Designing a minibinder for an archaeal DUF1844 protein

How can a small protein cover a surface where greasy side chains lie among acids, bases and other polar groups? Burying hydrocarbon generally helps binding, but a polar group that loses its water needs a new partner. This is the problem posed by a largely helical site on an archaeal DUF1844 domain-containing protein.

Target sequence: MSDDILQSEESIKFFSLIHMLQRSALVGLGLMPDHEGEFTPHLEEAKAAIDLIGMLQKRTEGNLEDVEQTLLQGILTELRMQFVQAPKEVERKQAEEQAAEELKQTFEDPQSASVETLIDDDEGSDSEE

Starting binder, 72 residues: SKEEIKKSIERIVKYMANLIKEDLENGEYSREEAKRMLKRYLKRLDVLERKYGVEVSKEEFEKMYRKLEEAV

Computed backbone of the complex, before any changes:
């Protein structure tokens, strides 16, 4: 019950294509670096790659080994979940960056703390203890 | 059978590892890209092992991952 040679060649070619489309999807999701090393989301491109994988799944339905079908479904499901989560993850990361920057500004700009100090002293004195 | 399923998974492991290796050697993948893809495939393989109740060697993926960590 081994058809390894024929299935291996077709499997290699098919999953080579899935491999390339998966990479394109991940780059478009901002989860892998592009050619310039940047993690920049391009969600329309990610969706296009994911839709192509879905198209290939439908066109090969009934023609893959059960293991191959399960692998393909798992790949596609994860990419679709990550696509759905992508806008939320961008928003969360932006909020984290703003919080970190505000905290950094607080430490590097003691004017906020100095305002309270000015209230309890004068203008001719600058020494506080 | 479980033996046939195990052989099918092992075949998939070999050629997916080879795909990443070729992309890395040809300069199509950065080390970061290769590591991220390896982790995703390892996750897929764990799912397959659980679904079919088999245990397969992931040695080729793990060796490649360690080499990627050591090269920097």
């Amino acid at each position: 019950m081994s058809d390894d040679i024929l299935q291996s060649e077709e499997s290699i070619k098919f999953f080579s294509l899935i491999h390339m489309l998966q990479r394109s999807a991940l780059v478009g999701l901002g989860l892998m670096p592009d050619h310039e090393g940047e993690f920049t989301p391009h969600l329309e491109e990610a969706k296009a790659a994911i839709d192509l994988i879905g198209m290939l799944q439908k066109r090969t339905e009934g023609n893959l080994e059960d293991v191959e079908q399960t692998l393909l479904q798992g790949i596609l499901t994860e990419l679709r979940m990550q696509f759905v989560q992508a806008p939320k993850e961008v928003e969360r990361k932006q909020a984290e960056e703003q919080a970190a920057e505000e905290l950094k500004q607080t430490f590097e700009d003691p004017q906020s703390a100095s305002v309270e100090t000015l209230i309890d002293d004068d203008e001719g004195s600058d020494s506080e203890e | 059978s479980k033996e046939e399923i195990k052989k099918s998974i092992e075949r998939i492991v070999k050629y997916m590892a080879n795909l990443i290796k070729e992309d890395l050697e040809n300069g199509e993948y950065s080390r970061e890209e290769a590591k991220r893809m390896l982790k995703r495939y390892l996750k897929r393989l764990d799912v397959l092992e659980r679904k079919y109740g088999v245990e397969v060697s992931k040695e080729e993926f793990e060796k490649m991952y360690r080499k990627l960590e050591e090269a920097v």

The structures and binding changes described here are all computed by a model, and none is measured. The binder meets the target with its first two helices and the loop between them. Each trial changes the best binder so far, called the template, and is compared with it. Residues belong to the binder unless marked as the target's.

1. What happens when R44->A shortens an arginine in helix 2? Prediction: The variant scores far below the template. R44 lies against target L71, G74 and I75, hydrogen bonds to the backbone of that glycine, and forms a salt bridge with target E78. Alanine only grazes target L71, and the binder shifts. This position seems to need a side chain with reach.

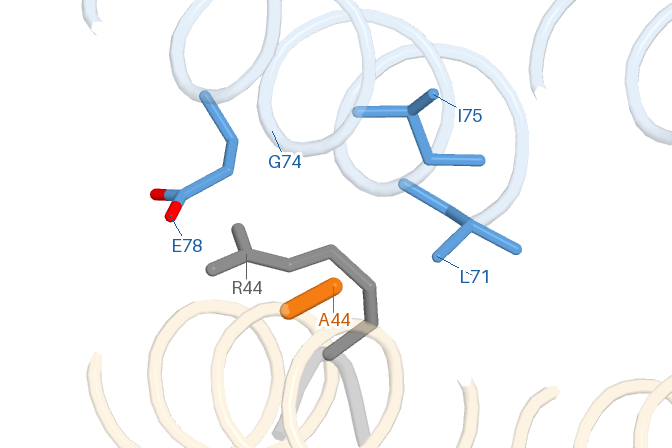
R44->A beside target L71, G74, I75 and E78, with the old side chain gray, the new one orange and target residues blue. In every panel, a dashed line is a polar contact in that particular model; a bond that most other predictions lack is treated as absent in the text.

2. How does Y29->Q, in the connecting loop, affect binding? Prediction: The change is computed to be favorable. Tyrosine touches target H19 and R23 and hydrogen bonds to the histidine, whereas glutamine touches only the arginine. Target R23 also trades its salt bridge with E33 for one with D23, a pairing that the slimmer side chain may encourage. Q29 joins the template.

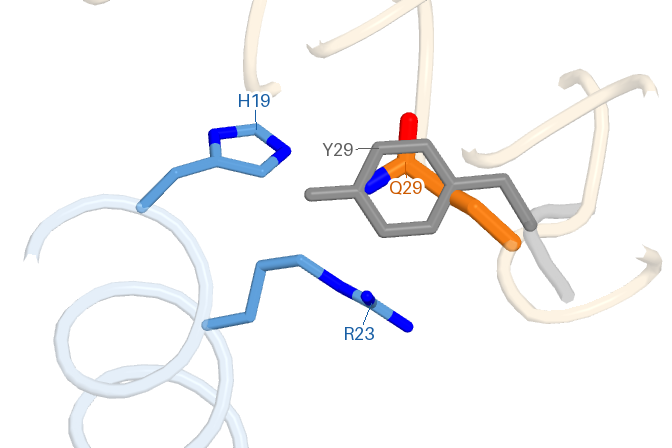
Y29->Q with target H19 and R23.

3. What follows from L19->V + D23->M + R36->E, spread over both helices? Prediction: Modelled affinity decreases sharply. V19 still meets target S16 and H19, but M23 merely rests on target H19, giving up aspartate's hydrogen bond to it and the salt bridge to target R23. E36 keeps target M32 but loses target F39, and the binder moves. The missing polar bonds may matter, though no change is isolated here.

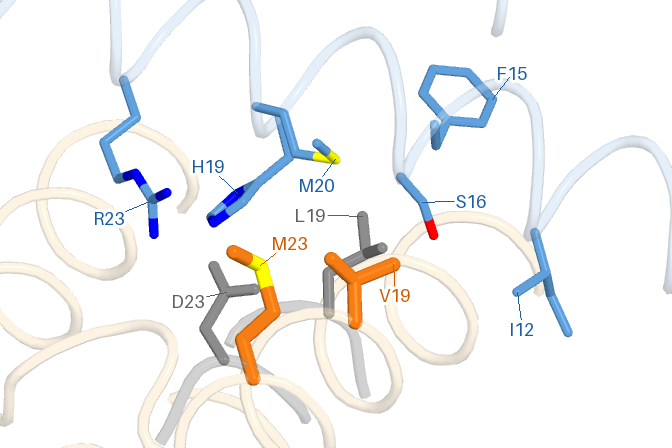
L19->V + D23->M near target F15, S16, H19 and R23.

4. What does reversing a charge in helix 2 with E33->R do? Prediction: The variant is much less likely to bind, by the model. In the template, E33 rests against M32 and P33 of a target loop. The variant cannot be placed reliably, so its contacts are unknown. Repulsion from nearby target R23 is conceivable in this template, but remains a guess.

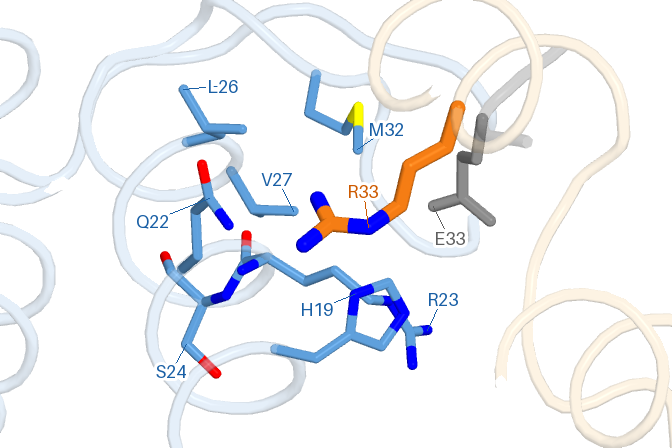
E33->R laid onto the template's pose, near target R23, V27 and M32.

5. How does the binder fare with Y15->A + D23->Q + E28->W? Prediction: This set is computed to be strongly unfavorable. In the template, Y15 covers target S11 and I12, D23 bonds to target H19 and R23, and the backbone of loop residue E28 hydrogen bonds to that same arginine. No dependable arrangement emerges for the variant, so contacts cannot show which change is responsible.

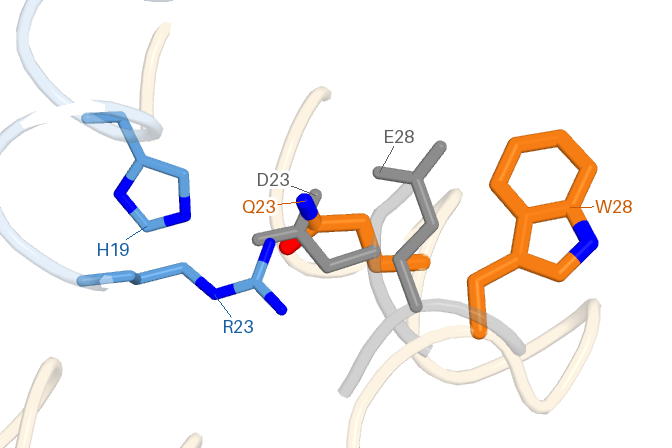
E28->W + D23->Q laid onto the template's pose, with target H19 and R23.

6. What is the effect of Y15->I + E33->R + R44->Q? Prediction: Together they are predicted to stabilize the complex. I15 keeps tyrosine's contacts with target S11 and I12. Q44 preserves arginine's contacts with target L71, G74 and I75, including the backbone hydrogen bond, and replaces the salt bridge to target E78 with a hydrogen bond. R33 adds hydrogen bonds to the backbone of target P33 and D34, despite lying near the like charge of target R23. Since E33->R alone scores far below the same template, its effect appears to depend on its companions. All three changes are carried forward.

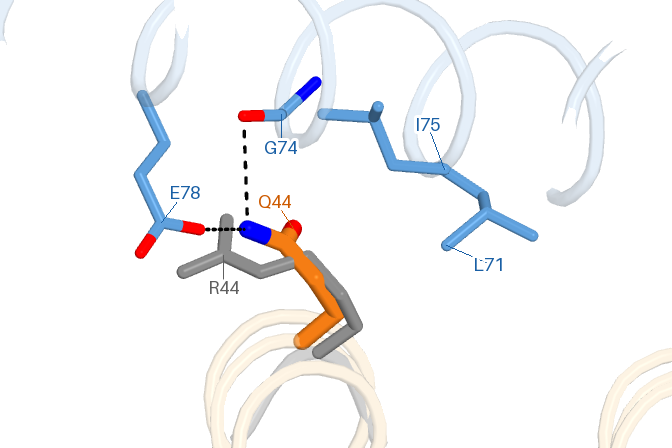
R44->Q among target L71, G74, I75 and E78.

7. Where does I12->L + K39->A leave the design? Prediction: Computed affinity increases. In helix 1, I12 touches target V67, E68 and L71, and leucine keeps these while also reaching target F15. Position 39 has no lasting target contact before or after. Leucine branches farther from the backbone and may fit this hydrophobic patch better, though an indirect contribution from helix-friendly alanine is possible. Both changes enter the template.

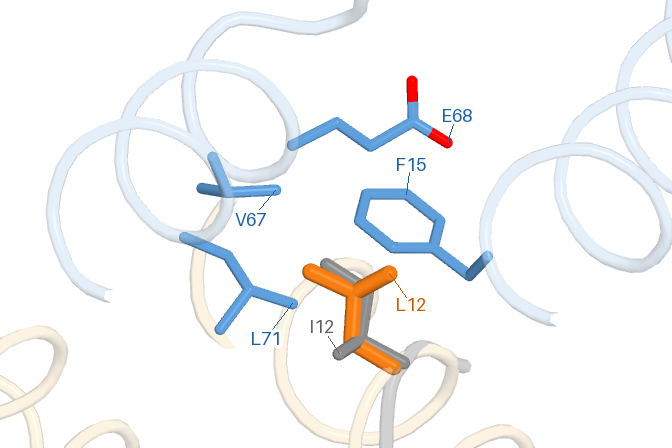
I12->L with target F15, V67, E68 and L71.

8. What comes of L12->I + R33->E + Q44->L? Prediction: The combination scores far below the template. I12 loses target F15 and L71, and E33 loses the hydrogen bond to the backbone of target P33. L44 still sits against target L71, G74 and I75, but its hydrocarbon side chain cannot hydrogen bond to target G74 or E78. Each position gives something up, so the cost may be shared.

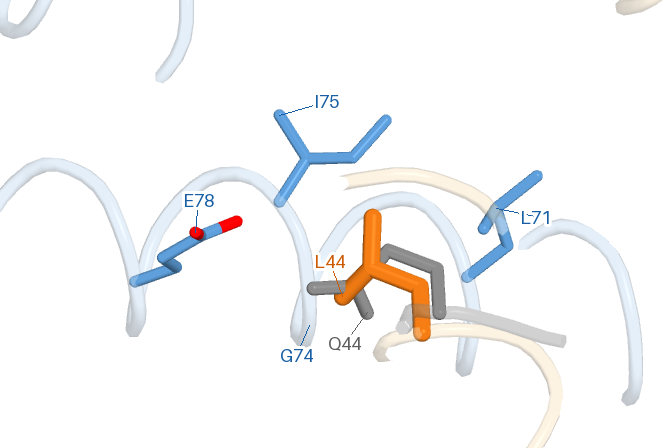
Q44->L beside target L71, G74, I75 and E78.

9. How does the complex respond to R11->N + L48->W? Prediction: The pair is predicted to destabilize it greatly. In the template, R11 of helix 1 forms salt bridges with target E65 and E68, while L48 of helix 2 leans on target T70. The model finds no convincing placement for the variant. Lost charge pairing and crowding by tryptophan are both plausible causes.

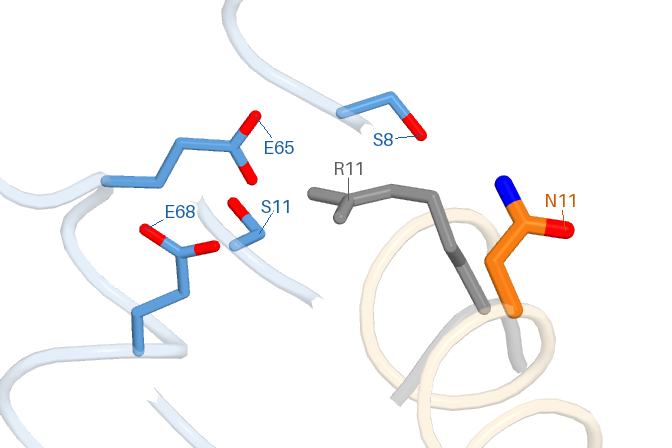
R11->N laid onto the template's pose, with target S8, S11, E65 and E68.

10. What if L48->A trims that leucine? Prediction: The variant is less likely to bind, by the model. Alanine does not maintain leucine's contact with target T70, and nearby Y52 loses a hydrogen bond to target D66. Leucine's bulk probably helps seat this end of helix 2.

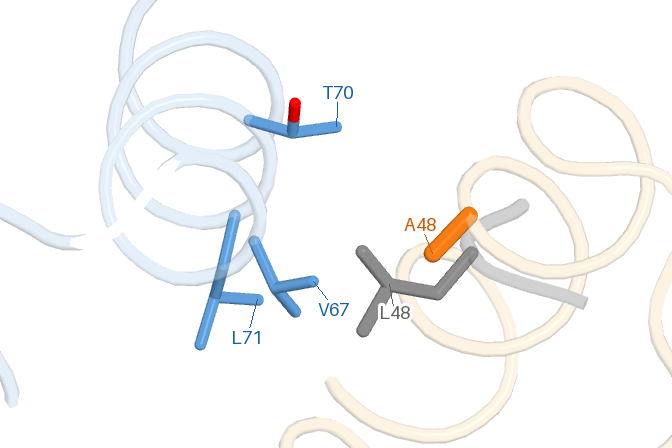
L48->A near target V67, T70 and L71.

11. What happens when D23->A removes an acid from helix 1? Prediction: Expected affinity decreases. Aspartate hydrogen bonds to target H19 and pairs with the positive charge of target R23, while alanine only brushes the arginine. Q29 picks up a hydrogen bond to target H19, apparently without making up the loss. This lone change suggests that the carboxylate itself is useful.

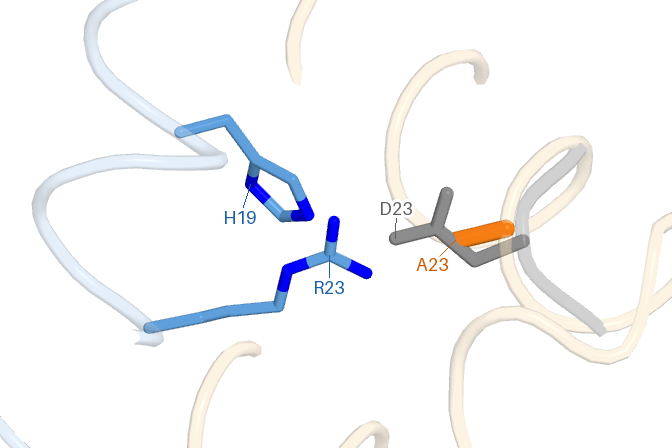
D23->A with target H19 and R23.

12. How does M16->L, an exchange of hydrophobic residues in helix 1, turn out? Prediction: It scores about level with the template. Methionine rests on target L71, which leucine scarcely reaches. Elsewhere, R40 and Y41 gain hydrogen bonds to target Q82 and Q22, respectively, perhaps offsetting the looser fit. The template keeps M16.

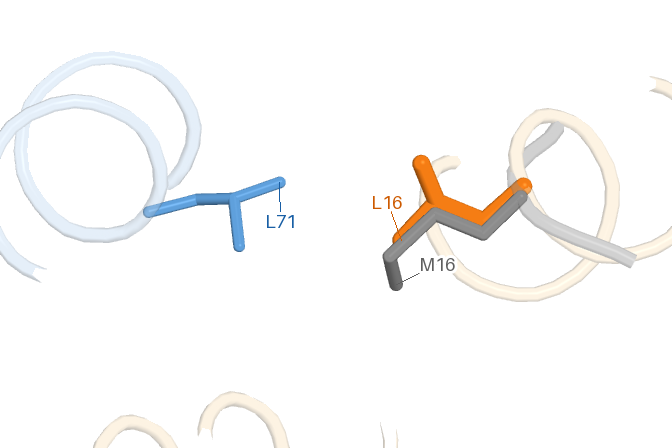
M16->L next to target L71.

13. What results from R11->E + D23->G? Prediction: The pair is computed to be highly unfavorable. E11 loses the salt bridges to target E65 and E68 and only skims target S8. G23 makes no persistent contact in place of aspartate's bonds, and the binder shifts. An acid is probably repelled by the target's glutamates, and glycine may loosen the helix, but these effects cannot be separated.

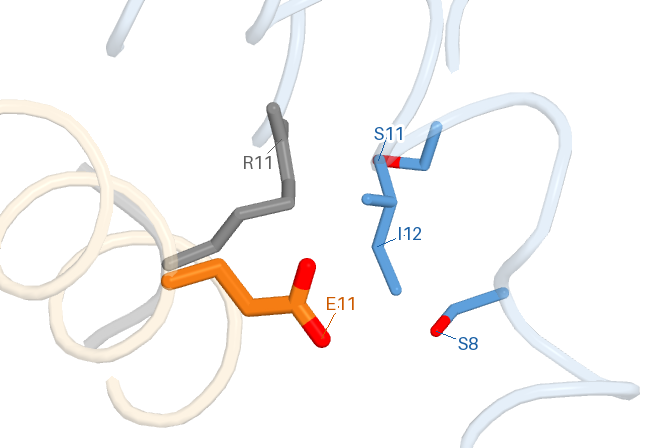
R11->E with the old binder laid onto the new pose, near target S8, S11 and I12.

14. What do adjacent aromatic rings in helix 1, L19->Y + I20->Y, bring? Prediction: Modelled affinity decreases steeply. L19 contacts target F15, S16 and H19, but Y19 loses the phenylalanine. Y20 lies against target H19, which isoleucine hardly reaches, and D23 loses its hydrogen bond to that histidine. The larger rings may disturb the fit around it.

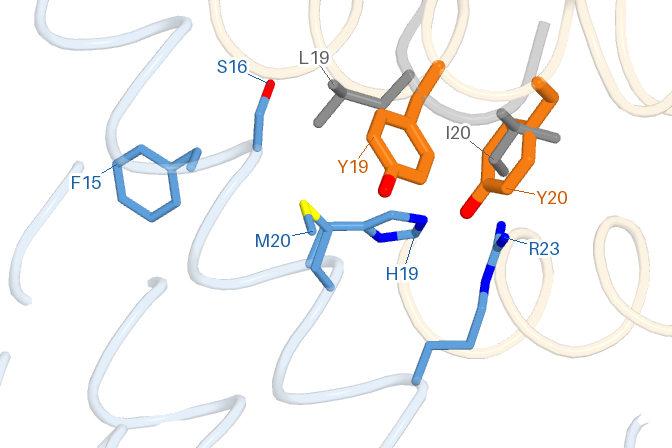
L19->Y + I20->Y beside target F15, S16, H19 and R23.

15. What does introducing a charge with M16->K do? Prediction: The change is predicted to destabilize the complex. Methionine's contact with target L71 gives way to glancing contacts with target F15, L71 and I75. L19 also parts from target F15, and Q44 from target G74. As leucine is tolerated here, the likely problem is a charge among nonpolar side chains.

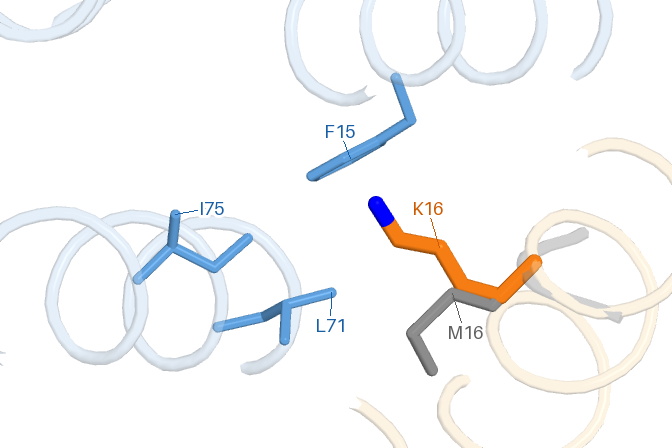
M16->K among target F15, L71 and I75.

16. How does S8->F + M37->E compare with the template? Prediction: It is far less likely to bind, by the model. In the template, S8 of helix 1 touches target V67, and M37 of helix 2 nestles among target H19, Q22, R23 and M32. The variant's position is too uncertain to yield contacts. Burying glutamate could be costly, as could fitting a ring into serine's space.

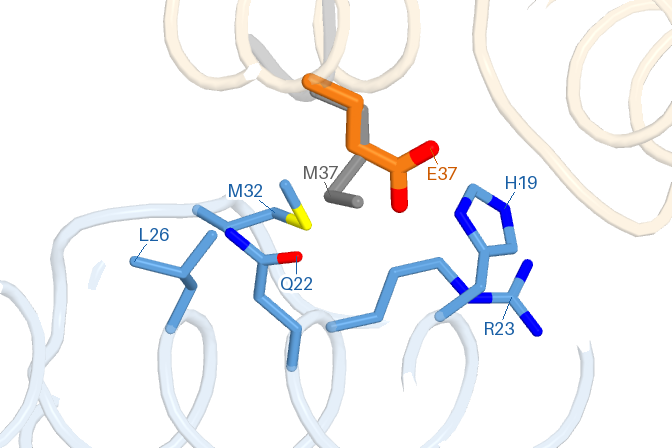
M37->E laid onto the template's pose, with target H19, Q22, R23 and M32.

17. What is the outcome of D23->S + Q44->Y? Prediction: The variant scores below the template. Serine retains only faint contact with target H19 and R23. Tyrosine hydrogen bonds to target Q22 and E78 and still meets target L71 and I75, but lacks glutamine's bond to the backbone of target G74. Removing D23 is unfavorable by itself in trial 11, so tyrosine is not necessarily at fault.

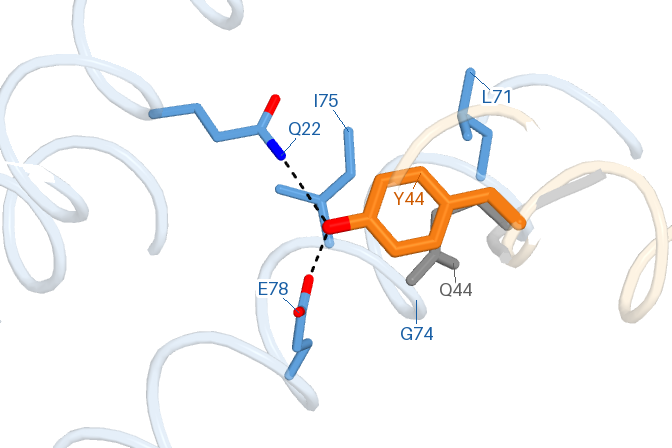
Q44->Y with target Q22, L71, G74, I75 and E78.

18. What happens when R40->I replaces a charge in helix 2 with hydrocarbon? Prediction: Computed affinity is essentially unchanged. Isoleucine keeps the contact with target L26 but loses arginine's contact and salt bridge with target E78. That bridge seems to add little overall, perhaps because Q44 also offers the glutamate a partner. The template retains R40.

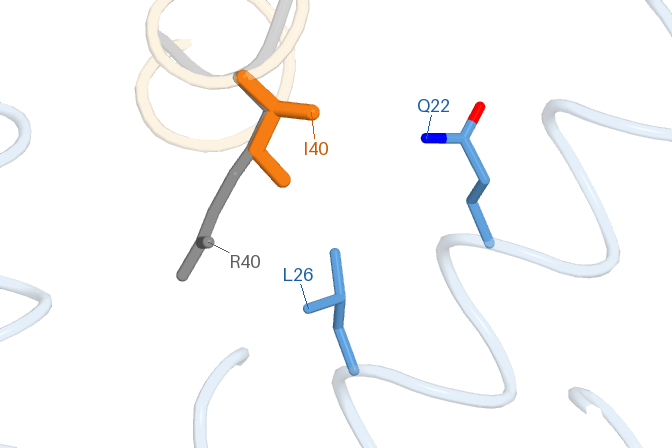
R40->I with the old binder laid onto the new pose, beside target Q22 and L26.

The best design is the template from trial 7, which carries I12->L + Y15->I + Y29->Q + E33->R + K39->A + R44->Q. It scores far above the starting binder, and its interface is predicted with confidence.

Final sequence: SKEEIKKSIERLVKIMANLIKEDLENGEQSRERAKRMLARYLKQLDVLERKYGVEVSKEEFEKMYRKLEEAV

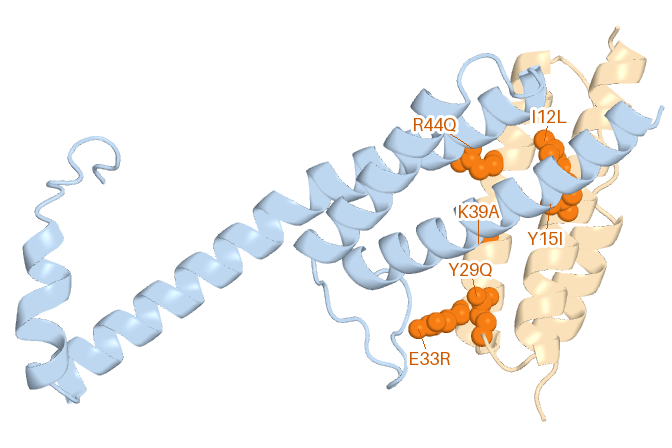
The final complex, with the target pale blue, the binder pale orange and side chains that differ from the start as orange spheres.

Along helix 1, the predictions favor medium-sized nonpolar side chains flanked by complementary charges. L12, M16 and L19 cover the patch around target F15, V67 and L71, with I15 beside them on target S11 and I12. Position 16 accepts leucine as well as methionine. At one end R11 pairs with target E65 and E68, and at the other D23 engages target H19 and R23. In the loop, glutamine is preferred to tyrosine at position 29.

Along helix 2, the predictions favor a long polar residue at position 44, such as glutamine or arginine, that lies on target L71 and I75 while bonding to target E78 and the backbone of target G74. M37 and L48 supply nonpolar contact, and Y41 and Y52, neither varied here, supply hydrogen bonds. Position 40 tolerates isoleucine, while arginine at 33 is favored only as part of a combination.

The clearest things to avoid, by the model, are alanine at 23, 44 or 48 and lysine at 16. With less certainty, because they appear only alongside other changes, the predictions also discourage removing the positive charge at 11, placing an acid at 37, and putting aromatic rings at 8, 19, 20 or 48.